# Minibinder mutations against an Enterococcus phage tail terminator family protein

A lysine on a loop, beside a cluster of aromatic side chains, marked one end of the binding site on this Enterococcus phage tail terminator family protein. From there the site ran across a β-sheet with exposed hydrophobic residues and an acidic edge.

Target sequence: MDIMTAIGNALKVAIPDIKRIYREKTEQGFVGHSFYVYPIMERATAEISNYEMRRLSYCVVYFPDESKRNINRQLDEMRARLLDNVTHLPGVNLRLLDREAEPVDGALNYTFSVRYRGIYEQEYNPMTSLTQKGGVAENDS

Starting binder: NKKNYTPNDRFSIRLIRIRLKVLIKVLKKADNLDELKKAVENFLKSIKKDIEDMPAIVKFLEESDLDFKSKDDVLDFLKRFLKFLEEQ

Computed backbone of the complex, before any changes:
């Protein structure tokens, strides 16, 4: 399962009243009370000798229902719902790191990272040719 | 001039501005120039279809020096692009 799909699934579970979750821009624009999800950056970070960690950063943009008069309230409420309820990706067993929610231009940006091993390594076992599934990726890099 | 953009074009520009603000914030924390360059490359590739019918934006990008030699070059470009879009 790819991480973008896992994000969409976690959002749908945590915010079941969301109207749409977009992964690509549409020429019709986005409906109100919707998410747009996109990747920000991929990084390979050395954390342990000869061992590579992959770090992927994502943004979830919430667009409120602008036909209503309570836009700031919608953003404040969604901020709390995302920070309280969207903390893990169960579909890929990854925890969300560096979670931040910030209003920008009448929308709300929820940013976070995930890390997974590329692989293995790190147990004491001299080689984890068994490919540890905790981070999801088999051939991480 | 806002008269030159459809409502869908205006939404695309708004979304690009939102994404630029996030990208700048994230890249300020990054240290590897090759990773910053790749992030910018991926970002520009991802918006290409949205801006292809917007001549002013295409011209800005074509006139930009994208041969980044430092992190500051990357951030300067992104900040100039964001400011340019805010003036559209």
């Amino acid at each position: 399962m790819d991480i973008m799909t896992a994000i969409g699934n976690a959002l749908k579970v945590a915010i079941p009243d969301i109207k749409r979750i977009y992964r690509e821009k549409t020429e019709q624009g986005f409906v109100g009370h919707s998410f747009y999800v996109y990747p920000i950056m991929e990084r390979a970070t050395a954390e342990i000798s000869n061992y590579e960690m992959r770090r992927l950063s994502y943004c979830v943009v919430y667009f409120p229902d602008e036909s209503k008069r309570n836009i700031n309230r919608q953003l404040d409420e969604m901020r709390a719902r995302l920070l309280d309820n969207v903390t893990h990706l169960p579909g890929v067993n990854l925890r969300l790191l560096d979670r931040e929610a910030e209003p920008v231009d009448g929308a709300l940006n929820y940013t976070f990272s995930v890390r997974y091993r590329g692989i293995y390594e790190q147990e004491y076992n001299p080689m984890t040719s068994l490919t540890q599934k905790g981070g999801v990726a088999e051939n991480d890099s | 001039n806002k008269k030159n953009y459809t409502p869908n074009d205006r939404f695309s520009i708004r979304l690009i501005r939102i994404r630029l603000k996030v990208l700048i914030k994230v890249l300020k924390k990054a240290d590897n120039l090759d990773e910053l360059k790749k992030a910018v490359e991926n970002f520009l590739k991802s918006i290409k279809k949205d801006i292809e019918d917007m001549p002013a934006i295409v011209k800005f990008l074509e006139e930009s020096d994208l041969d980044f030699k430092s992190k500051d070059d990357v951030l300067d470009f992104l900040k100039r692009f964001l400011k340019f879009l805010e003036e559209q």

All structures and binding effects described here were computed rather than measured.

The binder's first helix lay across the sheet. Its Phe11 and Leu15 met target Phe30, its Val22 and Val26 met target Ile40, and its Arg17, Lys21 and Lys25 paired with the acidic edge. Both chains had a lysine at position 25, the target's being the loop lysine. Each trial mutated the best binder so far, called the reference, and was compared with it. Mutations were carried forward only where stated.

## Trial 1: Val26Phe/Glu35Asp

Val26Phe/Glu35Asp raised predicted affinity and became the reference. Valine had touched target Ile40 and Met41, whereas phenylalanine kept Ile40 and reached Ser57 and Thr111. The shorter Asp35 only grazed target Arg43. Broader coverage of the sheet by the ring was the likely benefit, though neither mutation was tested alone.

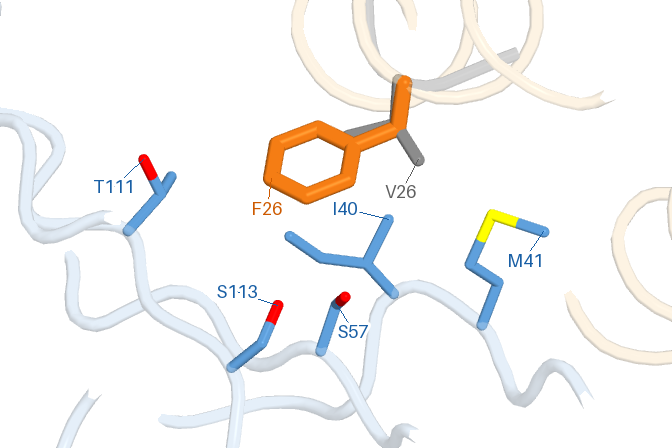
Val26Phe is shown with the old side chain in gray, the new one in orange, and target Ile40, Met41, Ser57 and Thr111 in blue. Throughout, dashed lines are the polar contacts of just the one model drawn; only those that persist from model to model count as bonds in the text.

## Trial 2: Phe11Ile/Ser12Pro/Arg19Val/Phe26Leu

With Phe11Ile/Ser12Pro/Arg19Val/Phe26Leu, predicted affinity fell sharply. Ile11 lost the ring's contacts with target Lys25, Phe30 and Phe63, Pro12 lost a hydrogen bond to that lysine, and Leu26 retained only target Ile40. The binder also shifted, and proline may have distorted its helix.

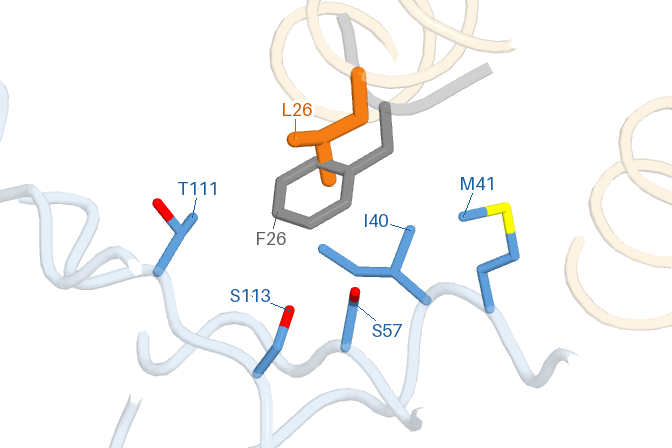
Phe26Leu is shown with target Ile40, Ser57 and Thr111.

## Trial 3: Asn8Ala/Val22His

Asn8Ala/Val22His was expected to reduce affinity greatly. Alanine gave up the hydrogen bond to target Lys25. His22 stayed on target Ile40 but exchanged Asn109 for Thr111, which binder Phe26 no longer touched, suggesting that the larger histidine crowded its neighbor.

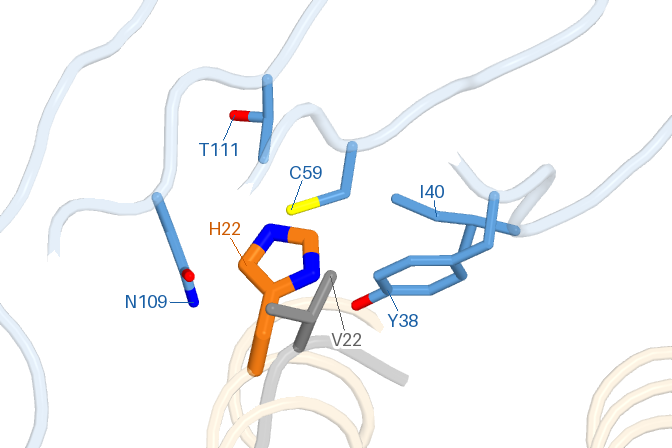
Val22His is shown with target Ile40, Asn109 and Thr111.

## Trial 4: Ser12Trp/Arg14Tyr/Phe26Lys/Asp35Tyr

Ser12Trp/Arg14Tyr/Phe26Lys/Asp35Tyr lowered predicted affinity. Trp12 reached target Phe30 and Tyr36, but binder positions 8 and 12 both lost their hydrogen bonds to target Lys25. Lys26 also missed target Ser57 and Thr111. The added aromatic packing apparently failed to offset these losses.

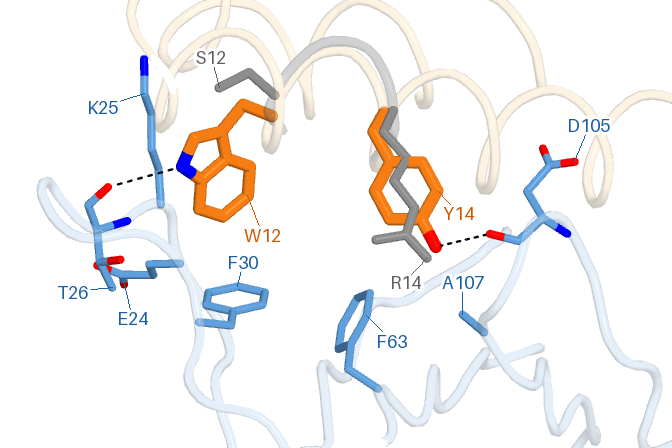
Arg14Tyr and Ser12Trp are shown with target Lys25, Phe30, Phe63 and Asp105.

## Trial 5: Ser12Ala/Arg19Gly

Ser12Ala/Arg19Gly was expected to hurt badly. Alanine removed the hydroxyl that bonded to target Lys25, and glycine left little of arginine's packing against target Tyr38. Glycine's flexibility may also have destabilized the middle of the helix.

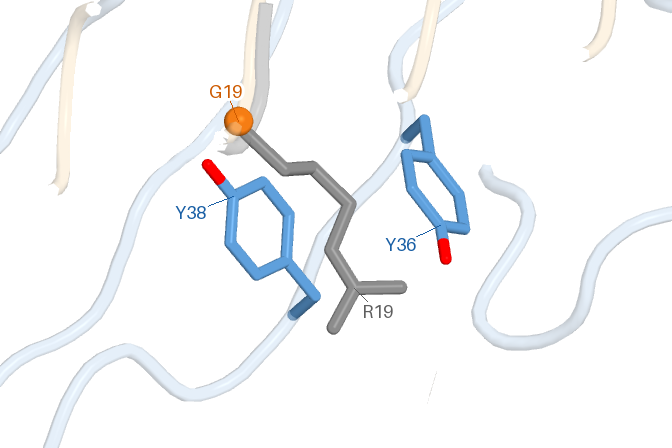
Arg19Gly is shown with target Tyr36 and Tyr38.

## Trial 6: Asn1Ser/Asp9Gln/Arg14Tyr/Met54Ile

Asn1Ser/Asp9Gln/Arg14Tyr/Met54Ile was expected to enhance affinity, and all four mutations entered the reference. Tyr14 gave up arginine's salt bridge to target Glu66, kept the Phe63 contact and the hydrogen bond to the Asp105 backbone, and added packing against Asp105. Nearby, binder Leu15 gained target Lys25 and Phe63, while binder Phe11 traded target Phe63 for Gly29.

The other three positions made no lasting target contact. Tyrosine was therefore a plausible contributor, but it had also appeared in the unfavorable fourth trial, and indirect effects of the others remained possible.

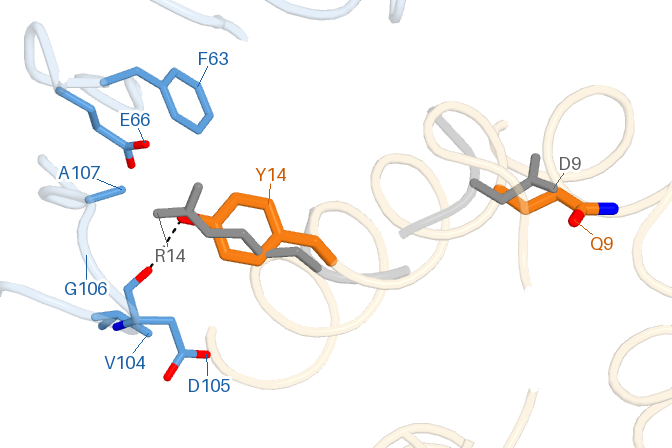
Arg14Tyr and Asp9Gln are shown with target Phe63, Glu66 and Asp105.

## Trial 7: Lys21Tyr/Leu27Val

Lys21Tyr/Leu27Val left predicted affinity about level, so the reference stood. Tyr21 replaced a salt bridge to target Asp105 with a hydrogen bond to Glu102 and packing against Glu102 and Val104. Val27 largely withdrew from target Met41. Binder Arg17 and Ala39 picked up target Asp105 and Met41, respectively, perhaps compensating.

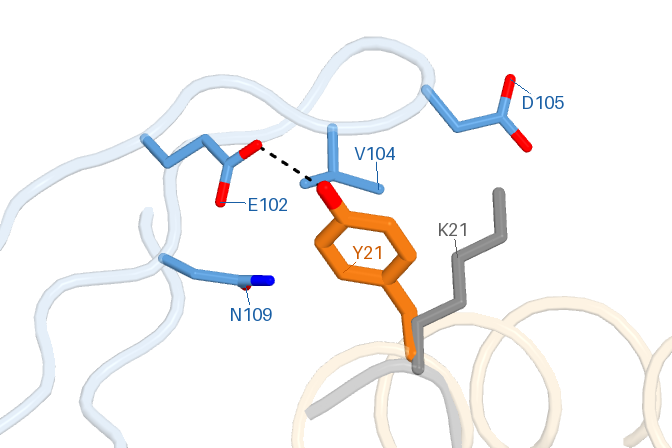
Lys21Tyr is shown with target Glu102, Val104 and Asp105.

## Trial 8: Phe11Val/Ser12Glu/Tyr14Trp/Ile18Ala

After Phe11Val/Ser12Glu/Tyr14Trp/Ile18Ala, predicted affinity dropped steeply. Val11 fell short of target Gly29 and Phe30, Trp14 lost the backbone hydrogen bond to target Asp105, and Ala18 shed most of isoleucine's light contact with the sheet. A new salt bridge from Glu12 to target Lys25 was evidently not enough to compensate.

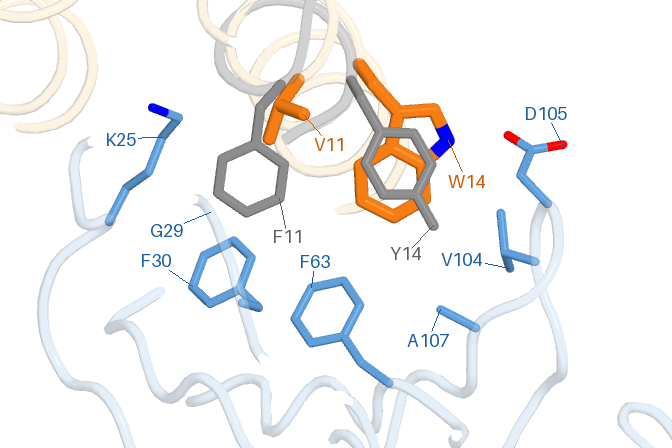
Tyr14Trp and Phe11Val are shown with target Gly29, Phe30, Phe63 and Asp105.

## Trial 9: Phe11Leu/Leu23Ala

Phe11Leu/Leu23Ala was expected to hurt. Leu11 kept the ring's partners, target Lys25, Gly29 and Phe30, and Leu23 had only brushed target Ile40. The contacts offered no clear explanation.

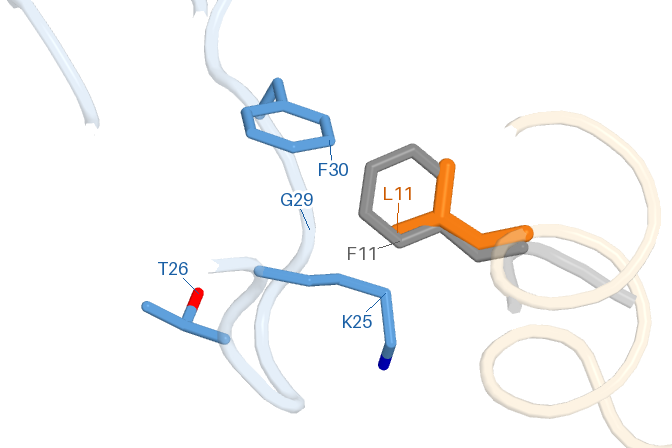
Phe11Leu is shown with target Lys25, Gly29 and Phe30.

## Trial 10: Asn8Arg/Leu15Asn

Asn8Arg/Leu15Asn brought a large fall in predicted affinity. Leu15 had nestled among target Lys25, Phe30 and Phe63, whereas asparagine touched only Tyr36. Binder positions 8 and 12 also lost their hydrogen bonds to target Lys25. A polar amide probably suited this aromatic patch poorly.

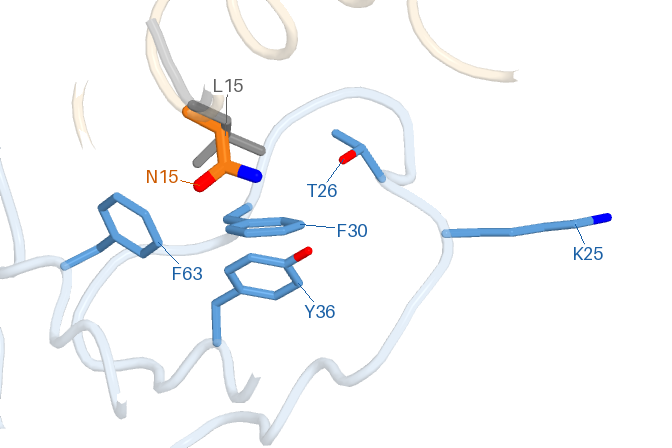
Leu15Asn is shown with target Lys25, Phe30, Tyr36 and Phe63.

## Trial 11: Asn8Gln/Lys21Arg/Lys25His/Asp35Lys

Asn8Gln/Lys21Arg/Lys25His/Asp35Lys was expected to reduce affinity substantially. Gln8 bonded to the backbone of target Glu27 instead of to the loop lysine. Arg21 preserved the bridge to target Asp105, but the shorter, mostly neutral His25 lost those to target Glu100 and Glu102. Lys35 left target Arg43, possibly through charge repulsion.

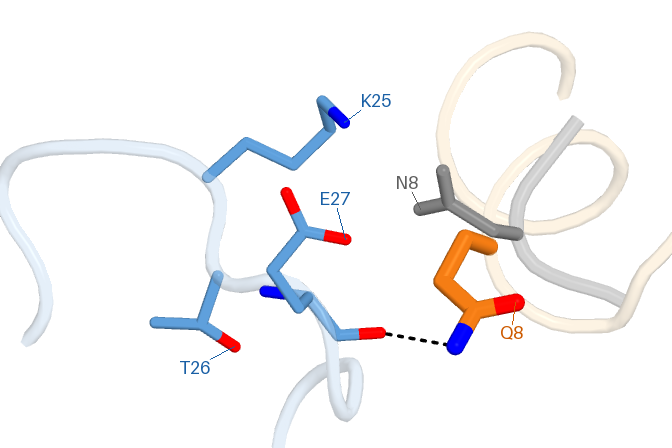
Asn8Gln is shown with target Lys25, Thr26 and Glu27.

## Trial 12: Tyr14Trp/Arg19Gln/Lys21Ala/Leu23Gly

Tyr14Trp/Arg19Gln/Lys21Ala/Leu23Gly sent predicted affinity far lower. Trp14 kept tyrosine's contacts and added target Ala107. However, Gln19 lost arginine's hydrogen bond to target Tyr36, Ala21 lost the bridge to target Asp105, and Gly23 may have loosened the helix.

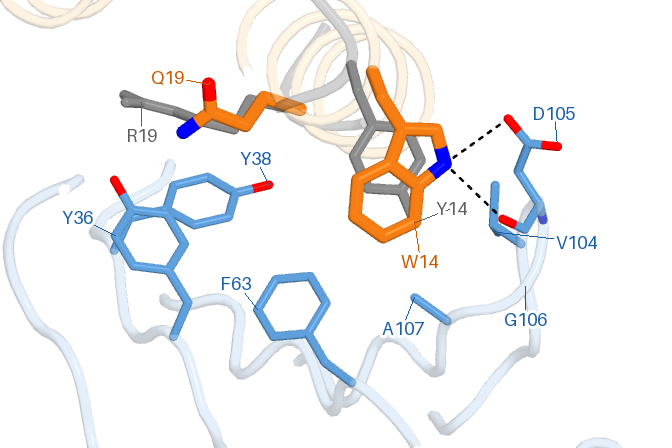
Tyr14Trp and Arg19Gln are shown with target Tyr36, Tyr38, Phe63 and Asp105.

## Trial 13: Phe11Trp/Arg19Val/Lys25Arg/Asp50Gln

For Phe11Trp/Arg19Val/Lys25Arg/Asp50Gln, predicted affinity fell heavily. Binder positions 11, 25 and 50 kept their partners, with Trp11 adding target Phe63. Val19 could not hydrogen-bond to target Tyr36, and binder Phe26 and Leu27 lost target Thr111 and Met41, respectively. Those losses may have contributed, along with valine's weak preference for helices.

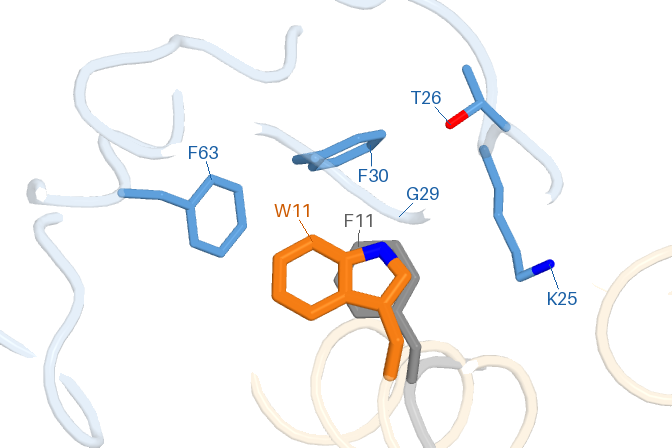
Phe11Trp is shown with target Lys25, Gly29, Phe30 and Phe63.

## Trial 14: Asn8Ala/Phe11Trp/Lys21Leu/Asp50Glu

Asn8Ala/Phe11Trp/Lys21Leu/Asp50Glu was expected to reduce affinity. Ala8 and Leu21 removed polar links to target Lys25 and Asp105. Trp11 again reached target Phe63, but binder Leu15 lost it, so the larger ring may simply have redistributed the packing here.

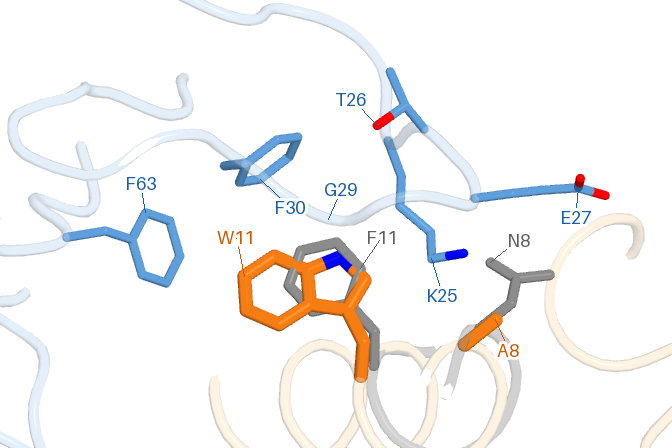
Phe11Trp and Asn8Ala are shown with target Lys25, Glu27, Phe30 and Phe63.

## Trial 15: Arg17Ile/Ile18Gln

Arg17Ile/Ile18Gln made little difference to predicted affinity and was not retained. Both original side chains had touched the target only lightly, which may explain the tolerance. Gln18 gained a hydrogen bond and packing with target Asp105, while binder Tyr14 lost its packing there.

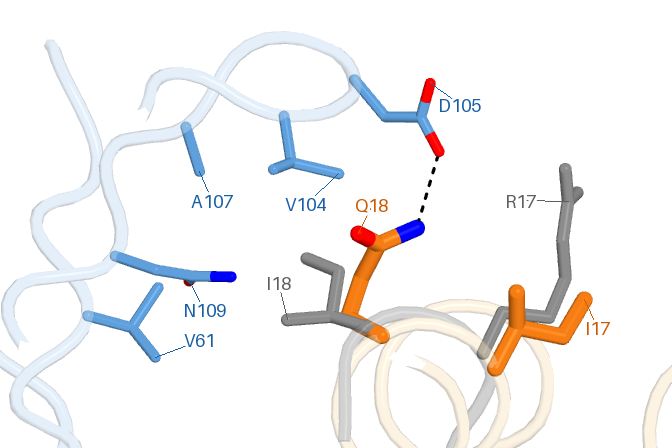
Ile18Gln and Arg17Ile are shown with target Val61, Val104 and Asp105.

## Trial 16: Phe11Gln/Lys25Asn

Phe11Gln/Lys25Asn was expected to hurt severely. Gln11 lost target Gly29 and Phe30, and the uncharged Asn25 lost the bridges to target Glu100 and Glu102. Hydrophobic packing and charge pairing were removed together, so their shares could not be separated.

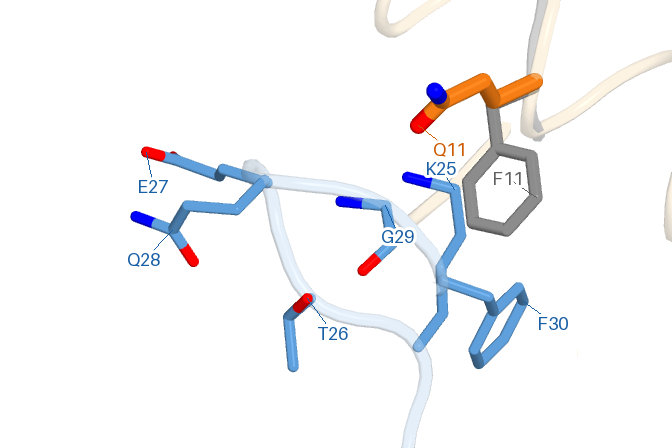
Phe11Gln is shown with target Lys25, Gly29 and Phe30.

## Trial 17: Asn8Ser/Phe26Val

With Asn8Ser/Phe26Val, predicted affinity fell. Ser8 kept the hydrogen bond to target Lys25 but lost the packing against Glu27. Val26 returned to target Ile40 and Met41, leaving Ser57 and Thr111. This echoed the first trial and strengthened the case for phenylalanine, still without isolating it.

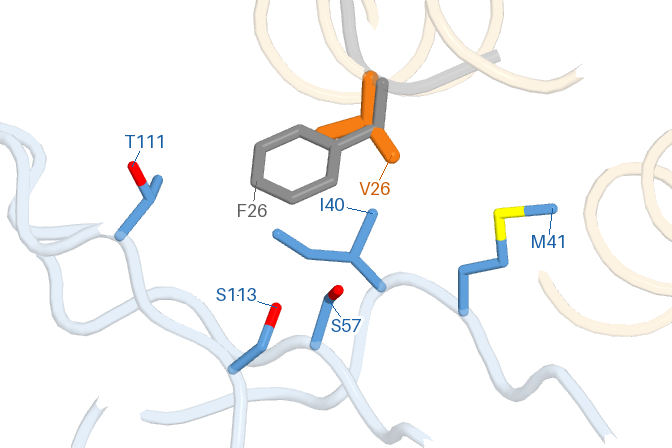
Phe26Val is shown with target Ile40, Met41, Ser57 and Thr111.

## Trial 18: Asn8Phe/Phe11Leu/Ser12Phe/Tyr14Arg

Asn8Phe/Phe11Leu/Ser12Phe/Tyr14Arg greatly lowered predicted affinity. Arg14 regained the salt bridge to target Glu66, but neither new phenylalanine could hydrogen-bond to target Lys25, and Leu11 lost contact with it. Hydrophobic bulk seemed a poor substitute for the small polar side chains around this lysine.

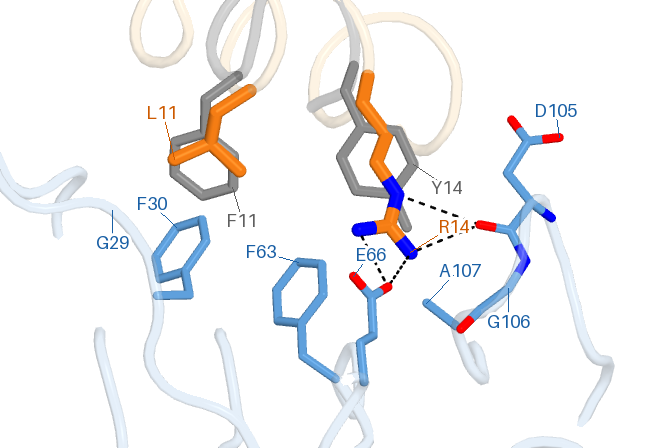
Tyr14Arg and Phe11Leu are shown with target Phe30, Phe63, Glu66 and Asp105.

## The design carrying Asn1Ser/Asp9Gln/Arg14Tyr/Val26Phe/Glu35Asp/Met54Ile

The best design came from trial 6 and included the mutations of trial 1. Its predicted affinity exceeded that of the starting binder, and its interface was modelled with confidence.

Final binder: SKKNYTPNQRFSIYLIRIRLKVLIKFLKKADNLDDLKKAVENFLKSIKKDIEDIPAIVKFLEESDLDFKSKDDVLDFLKRFLKFLEEQ

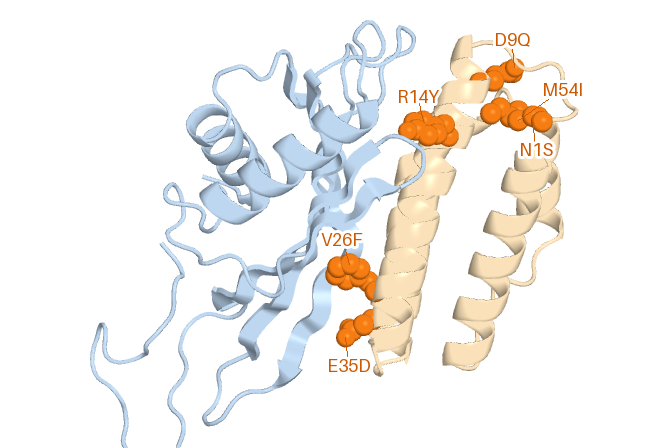
The final complex is shown with the target in pale blue, the binder in pale orange, and side chains that differ from the start as orange spheres.

## What the predictions favored

The predictions favored one main helix matched to the successive patches of the site. Because mutations always came in groups, each preference below is an inference.

At the target's loop, the preferred binder offered small polar side chains, Asn8 and Ser12, to hydrogen-bond with target Lys25. Hydrophobic Phe11 and Leu15 covered target Phe30, and every variant replacing either fared worse, even with tryptophan at position 11. Binder Tyr14 lay against target Phe63 and Asp105, while the long Arg19 combined packing against target Tyr38 with a hydrogen bond to Tyr36.

Farther along, a compact Val22 and an aromatic Phe26 covered target Ile40, with the ring extending to Ser57 and Thr111. Binder Lys25 supplied positive charge to target Glu100 and Glu102, although a variant with arginine there kept both bridges and still did poorly. Binder positions 17, 18, 21 and 27 accepted some substitutions with little predicted change.

The changes to avoid were glycine or proline within the helix, polar replacements for binder Phe11, Leu15 or Phe26, bulky residues at positions 8 and 12, shortening of Arg19, and loss of the charge at binder position 25.